Q: A tryptophan near the end of the target, acetolactate synthase from Donghicola, lies against several side chains of a nanobody.

The target sequence is: MSVVRISVFVALFGAATTAAGQEGAPTVPSGLDLSLQEVILENLPDGKVQARYRYLAPDLADAGYDRVAGDFPALCDQYALPELTGQGHDVAHIILSMSDRPVVFGDSDPEAVQFFEAFSVTDATCVWEAF

The starting nanobody is: QVQLVESGGGLVQAGGSLRLSCAASGYISNIRAVGWFRQAPGKEREGVAAMNLADGTTLYADSVKGRFTISRDKGKNTVYLQMDSLKPEDTATYYCAAAGVSNDYGEWDHWGQGTQVTVSS

How do they meet?

A: The binder's CDR1 and CDR2 loops gather around that residue, Trp128, while CDR3 lies along the target strand running from Gln114 to Ala118. Every structure here is predicted, and effects on binding are computed from those structures rather than measured. Numbering is sequential along each chain, not an antibody scheme.

Q: What happens on changing the binder's serine 102 to asparagine and aspartate 104 to glycine?

A: In CDR3, Ser102 hydrogen-bonds to the backbone of target Gln114, while Asp104 forms a salt bridge with target Arg52 and rests on Phe116. The pair is predicted to impair binding. No reliable pose emerges, though glycine may make the loop too flexible.

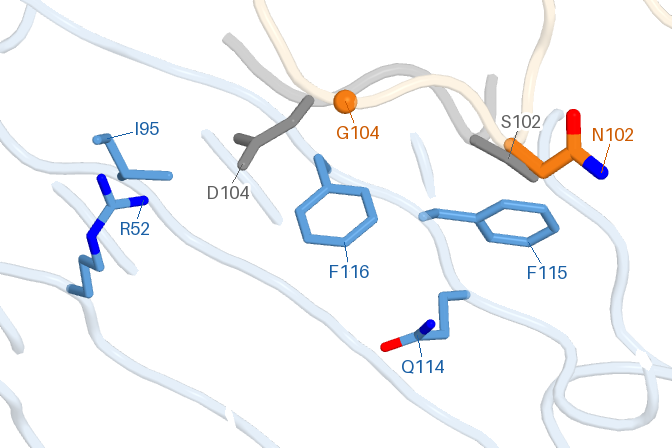
Serine 102 to asparagine and aspartate 104 to glycine near target Arg52, Gln114 and Phe116, with old side chains gray, new ones orange and target residues blue. Here and below, any dashes link polar atoms that lie close in one sampled model; a bond that most other predictions lack is treated as absent in the text.

Q: And arginine 32 to leucine with aspartate 104 to serine?

A: Arg32, in CDR1, lies against target Tyr65 and pairs with Glu117; Asp104 pairs with target Arg52. Predicted binding is greatly reduced. The candidate cannot be placed with confidence, but leucine has no charge to offer the glutamate, which may contribute.

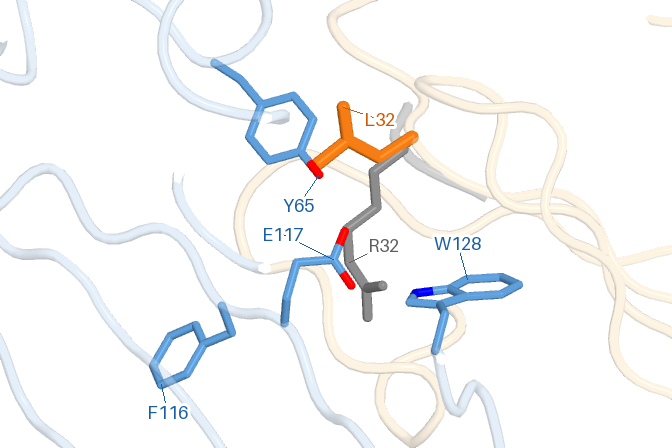
Arginine 32 to leucine, overlaid on the parent pose near target Tyr65 and Glu117.

Q: What about alanine 33 to threonine and asparagine 103 to serine?

A: Ala33 in CDR1 touches target Trp128, and Asn103 in CDR3 only grazes target Phe116. Predicted binding is improved, so this becomes the parent sequence, on which further mutations are made.

Both new residues keep those contacts. Binder Asn52 gains a hydrogen bond to target Tyr65, and binder Ala54 settles against the same ring. Meanwhile the Asp104 salt bridge disappears, as does a backbone hydrogen bond from binder Val101 to target Phe116. A shift toward CDR2 contacts may explain the gain, but neither mutation can take the credit alone.

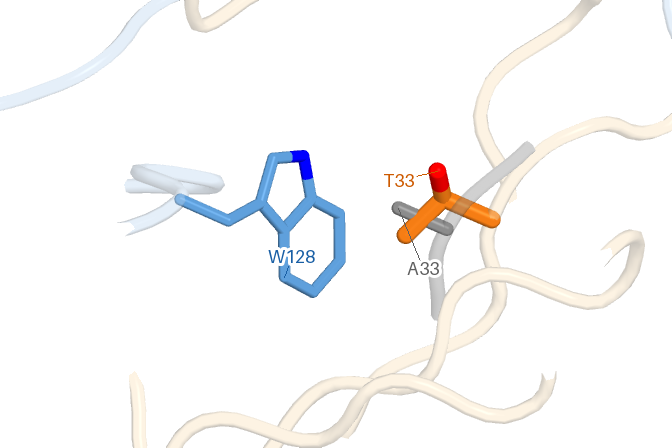
Alanine 33 to threonine beside target Trp128.

Q: How do valine 101 to alanine and serine 103 to threonine fare?

A: Val101 in CDR3 nestles against target Tyr65 and Phe115, while Ser103 brushes target Phe116. This candidate is expected to be a much weaker binder. Its pose is uncertain; alanine may be too small to fill the space by the two rings.

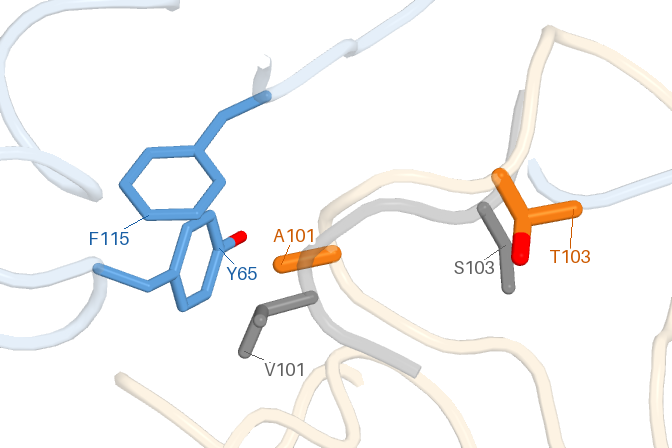
Valine 101 to alanine and serine 103 to threonine, with target Tyr65 and Phe115.

Q: Threonine 33 to methionine, together with aspartate 104 to phenylalanine?

A: Thr33 sits on target Trp128 and Asp104 on target Phe116. These mutations are predicted to impair binding severely. There is no dependable structure to inspect, but both add bulk and could crowd the interface.

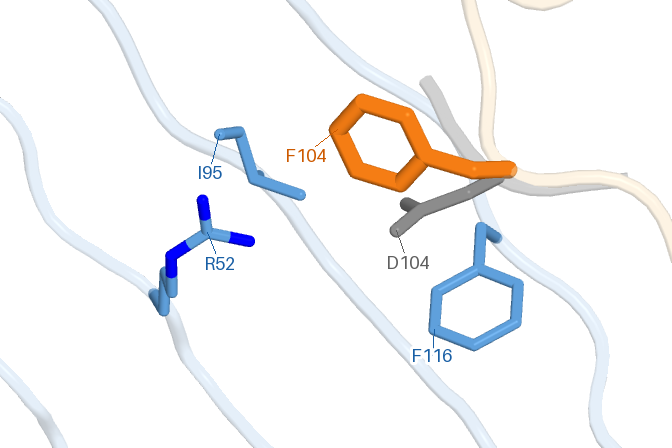
Aspartate 104 to phenylalanine, overlaid on the parent pose near target Arg52, Ile95 and Phe116.

Q: What of valine 101 to leucine with glycine 106 to aspartate?

A: Val101 meets target Tyr65 and Phe115, and Gly106, also in CDR3, hardly reaches target Ala130. Predicted binding is sharply reduced, with no clear pose. Leucine is still hydrophobic, so valine's shape may matter, or the loop may need its glycine.

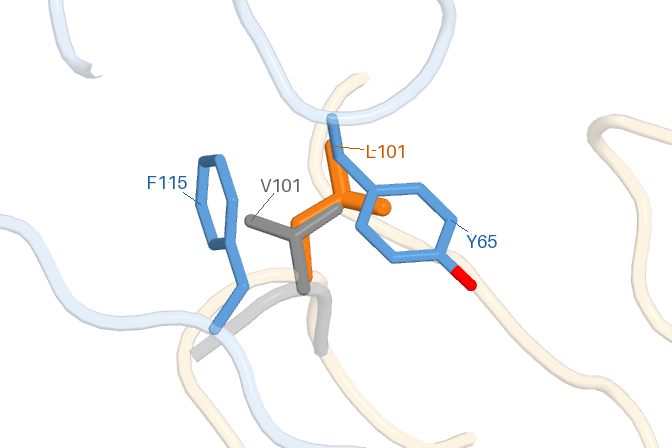
Valine 101 to leucine, overlaid on the parent pose beside target Tyr65 and Phe115.

Q: And valine 101 to alanine with serine 102 to leucine?

A: Val101 has the same two aromatic partners, while Ser102 in this parent only skims target Gln114, Phe115 and Phe116. A far weaker binder is expected. Its placement is unresolved, but it may remove useful packing while adding bulk where there is little room.

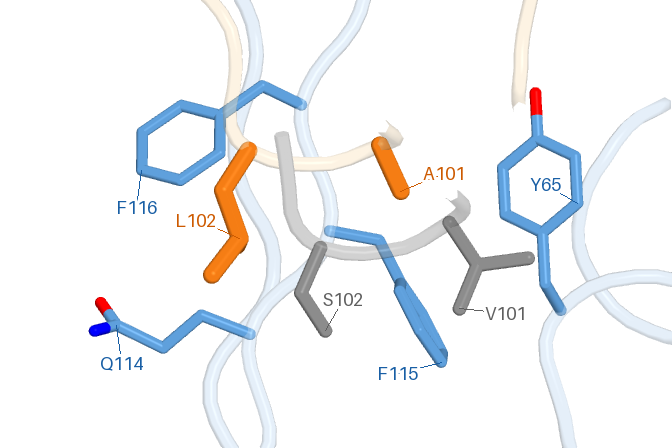
Valine 101 to alanine and serine 102 to leucine near target Tyr65, Gln114, Phe115 and Phe116.

Q: What comes of asparagine 52 to glutamine and aspartate 104 to glycine?

A: The binder's Asn52, in CDR2, hydrogen-bonds to target Tyr65 and leans on Trp128; Asp104 contacts target Phe116. Predicted binding is much reduced, and the new contacts cannot be read reliably. Glutamine's extra carbon could carry the amide past its partner.

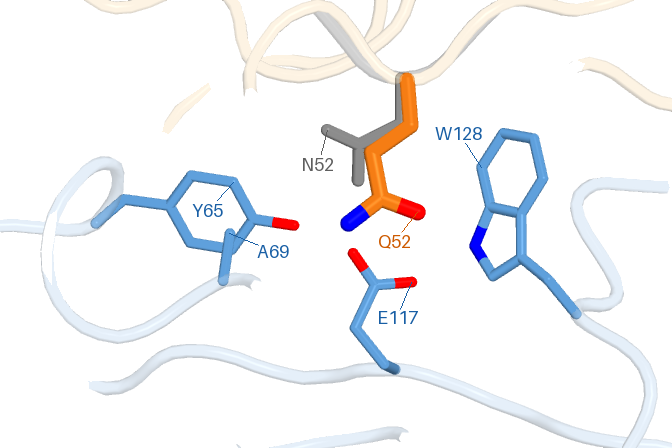
Asparagine 52 to glutamine, overlaid on the parent pose among target Tyr65, Glu117 and Trp128.

Q: How about arginine 32 to isoleucine and glycine 106 to lysine?

A: Here Arg32 touches target Tyr65, pairs with Glu117 and hydrogen-bonds to the Phe116 backbone. Gly106 lightly contacts target Ala130. The combination is predicted to impair binding greatly. No trustworthy pose results, plausibly in part because isoleucine can make neither polar interaction.

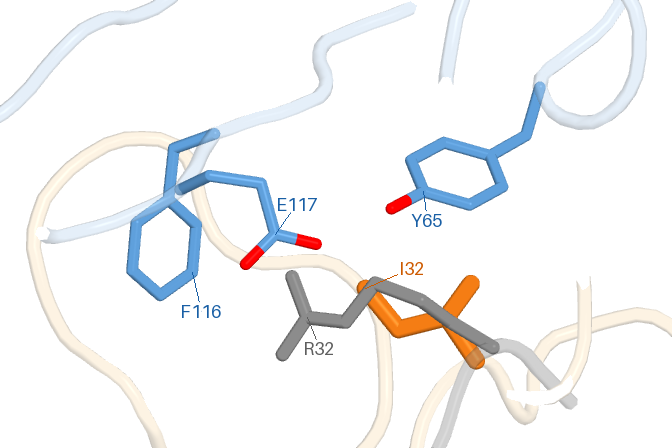
Arginine 32 to isoleucine near target Tyr65, Phe116 and Glu117.

Q: What does tyrosine 105 to proline do?

A: Tyr105, in CDR3, rests against target Ile95 and Ala118. This single mutation is predicted to improve binding greatly, and it joins the parent sequence.

Pro105 lies on target Phe116, Glu117 and Ala118, while binder Asp104 loses its packing against Phe116. Proline restricts the backbone and offers a compact nonpolar ring, so it probably holds the loop in a shape that fits closely along the strand.

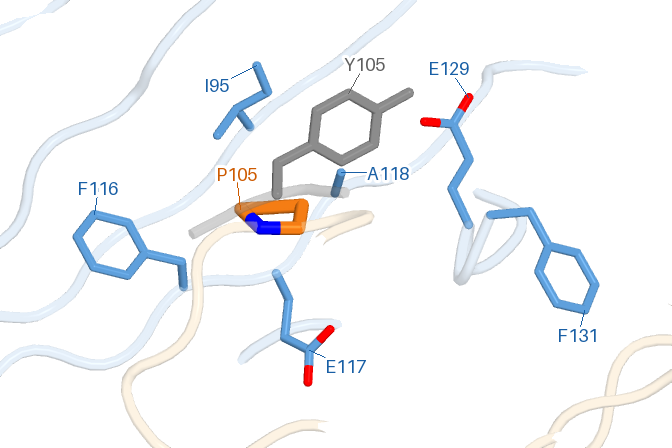
Tyrosine 105 to proline, with target Ile95, Phe116, Glu117 and Ala118.

Q: And arginine 32 to threonine with alanine 50 to glycine?

A: Arg32 still engages target Tyr65 and Glu117, and Ala50 in CDR2 touches target Trp128 and Phe131. Predicted binding is heavily reduced. The structure is in doubt, but losing both a charge and a methyl group beside aromatic rings is a plausible cause.

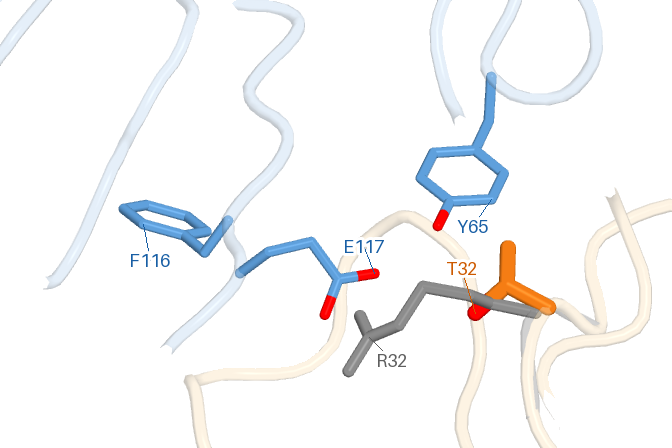
Arginine 32 to threonine, overlaid on the parent pose near target Tyr65 and Glu117.

Q: What about valine 101 to alanine and serine 102 to alanine?

A: Val101 contacts target Tyr65 and Phe115, and in this parent Ser102 again hydrogen-bonds to the target's Gln114 backbone. The candidate is expected to be a much weaker binder.

Ala101 still reaches both rings, but Ala102 merely brushes target Gln114 and Phe116. The missing hydroxyl and the smaller hydrophobic surface probably both count, although their effects cannot be separated.

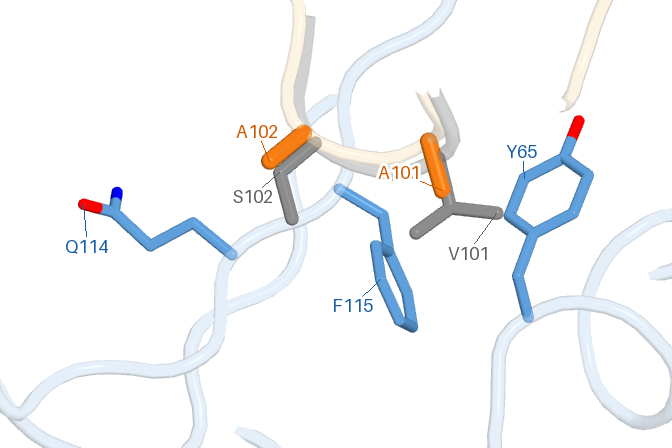
Valine 101 to alanine and serine 102 to alanine beside target Tyr65, Gln114 and Phe115.

Q: Leucine 59 to phenylalanine, with proline 105 to tyrosine?

A: Leu59 in CDR2 spans the target's tail from Trp128 to Phe131, and Pro105 covers target Phe116 to Ala118. Predicted binding is greatly reduced.

Phe59 loses target Glu129. Tyr105 touches target Ile95, Ala118 and Glu129, hydrogen-bonding to the last, and binder Asn52 gains a hydrogen bond to target Glu117. However, binder Trp108 loses its packing and hydrogen bond with target Ala130. The added bonds apparently cannot make up for the lost proline and the altered hold on the tail.

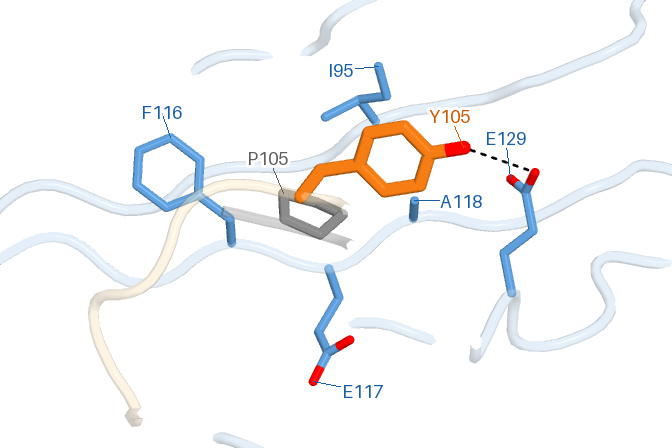
Proline 105 to tyrosine among target Ile95, Phe116, Ala118 and Glu129.

Q: How do arginine 32 to asparagine and proline 105 to valine fare?

A: Arg32 meets target Tyr65 and Glu117, and Pro105 lies along the strand carrying that glutamate. Replacing both is predicted to impair binding badly. With no settled pose, the loss of charge and of loop rigidity are only likely explanations.

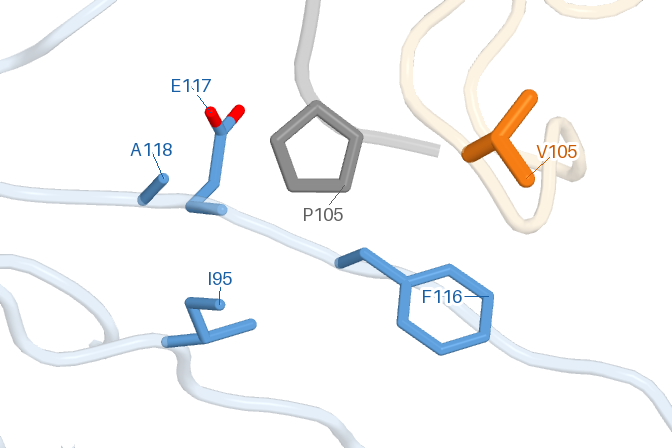
Proline 105 to valine, overlaid on the parent pose near target Phe116, Glu117 and Ala118.

Q: And proline 105 to glutamate?

A: This replaces the ring lying on target Phe116, Glu117 and Ala118. Predicted binding is sharply reduced, and no convincing complex appears. Glutamate frees the backbone and brings a negative charge near target Glu117 and Glu129; either could be responsible.

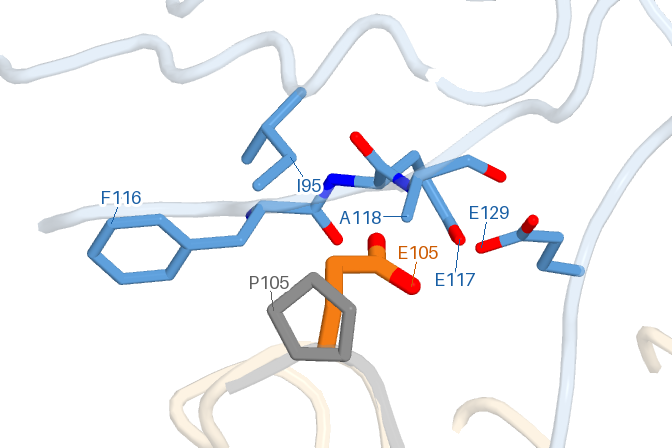
Proline 105 to glutamate, overlaid on the parent pose near target Phe116, Glu117 and Glu129.

Q: What of arginine 32 to leucine with serine 103 to valine?

A: Arg32 holds target Tyr65 and Glu117, whereas Ser103 scarcely contacts target Phe116. This is expected to be a far weaker binder, with its position uncertain. Every candidate lacking Arg32 has fared poorly, which suggests the arginine matters, though each carries a second mutation.

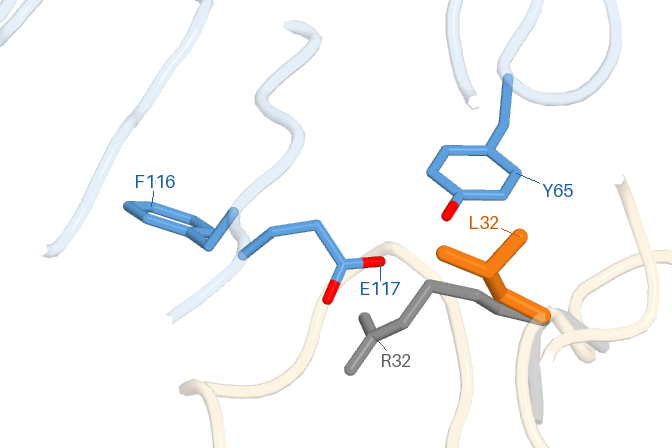
Arginine 32 to leucine, overlaid on the parent pose beside target Tyr65, Phe116 and Glu117.

Q: Alanine 50 to threonine and leucine 59 to methionine?

A: Both original residues touch target Trp128 and Phe131, and Leu59 also meets the two residues between them. The pair is predicted to impair binding strongly. No reliable contacts are available, but a snug fit around the tail may not tolerate these different shapes.

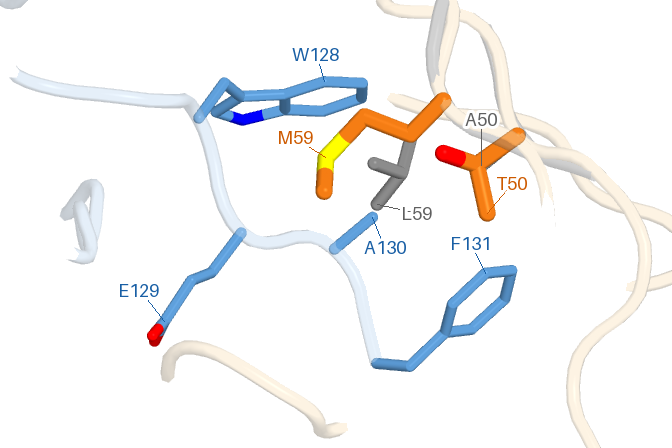
Leucine 59 to methionine and alanine 50 to threonine, overlaid on the parent pose along target Trp128 to Phe131.

Q: What about aspartate 55 to leucine and aspartate 104 to proline?

A: Asp55 in CDR2 has no consistent partner, and Asp104 now only grazes target Phe116. Predicted binding is improved, and both mutations enter the parent sequence.

Leu55 reaches Ala69 and Gly70 on a target helix, while Pro104 remains in marginal contact with Phe116. Binder Asn52 gains a hydrogen bond to target Glu117, and binder Ala54 leaves target Tyr65. Leucine may help by covering the flat patch those small residues offer, and proline may stiffen CDR3, but neither is tested alone.

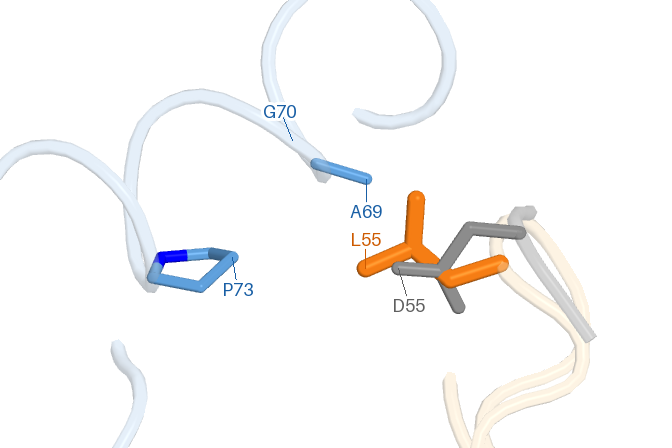
Aspartate 55 to leucine beside target Ala69, Gly70 and Pro73.

Q: Which candidate comes out best overall?

A: That one, whose sequence is: QVQLVESGGGLVQAGGSLRLSCAASGYISNIRTVGWFRQAPGKEREGVAAMNLALGTTLYADSVKGRFTISRDKGKNTVYLQMDSLKPEDTATYYCAAAGVSSPPGEWDHWGQGTQVTVSS

It carries alanine 33 to threonine, aspartate 55 to leucine, asparagine 103 to serine, aspartate 104 to proline and tyrosine 105 to proline. Its interface is predicted with confidence, and it is expected to be a much stronger binder than the starting nanobody.

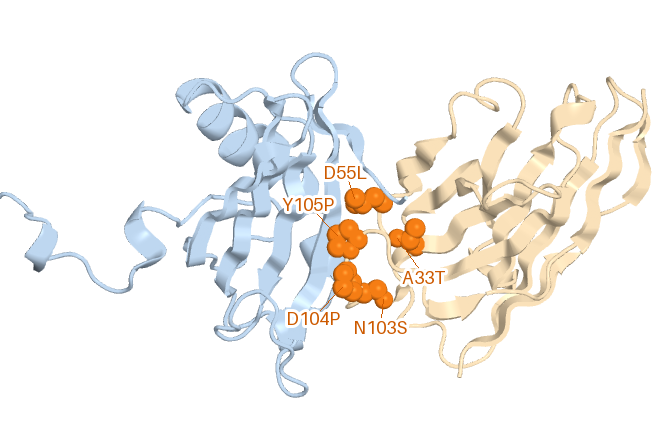
The whole final complex, with the target pale blue, the binder pale orange and side chains that differ from the start as orange spheres.

Q: So what does this target want from a binder?

A: The predictions favor close packing around the target's Trp128 and Phe131, supplied by binder Thr33, Phe37, Ala50, Thr57 and Leu59, with Trp108 hydrogen-bonding to the backbone of target Ala130. At target Tyr65 and Glu117, they favor the binder's positive Arg32 and the short amide of Asn52.

Along the target strand, they favor a compact hydrophobic Val101, a small hydrogen-bonding Ser102 and, most clearly, a rigid Pro105 in the binder. A nonpolar Leu55 facing the helix may add to this, while an acid at binder position 104 appears dispensable.

They argue against glutamate at binder position 105. Less certainly, because those mutations come in pairs, they also discourage removing the charge at 32, resizing 101 or 102, and reshaping the side chains around the target's tryptophan.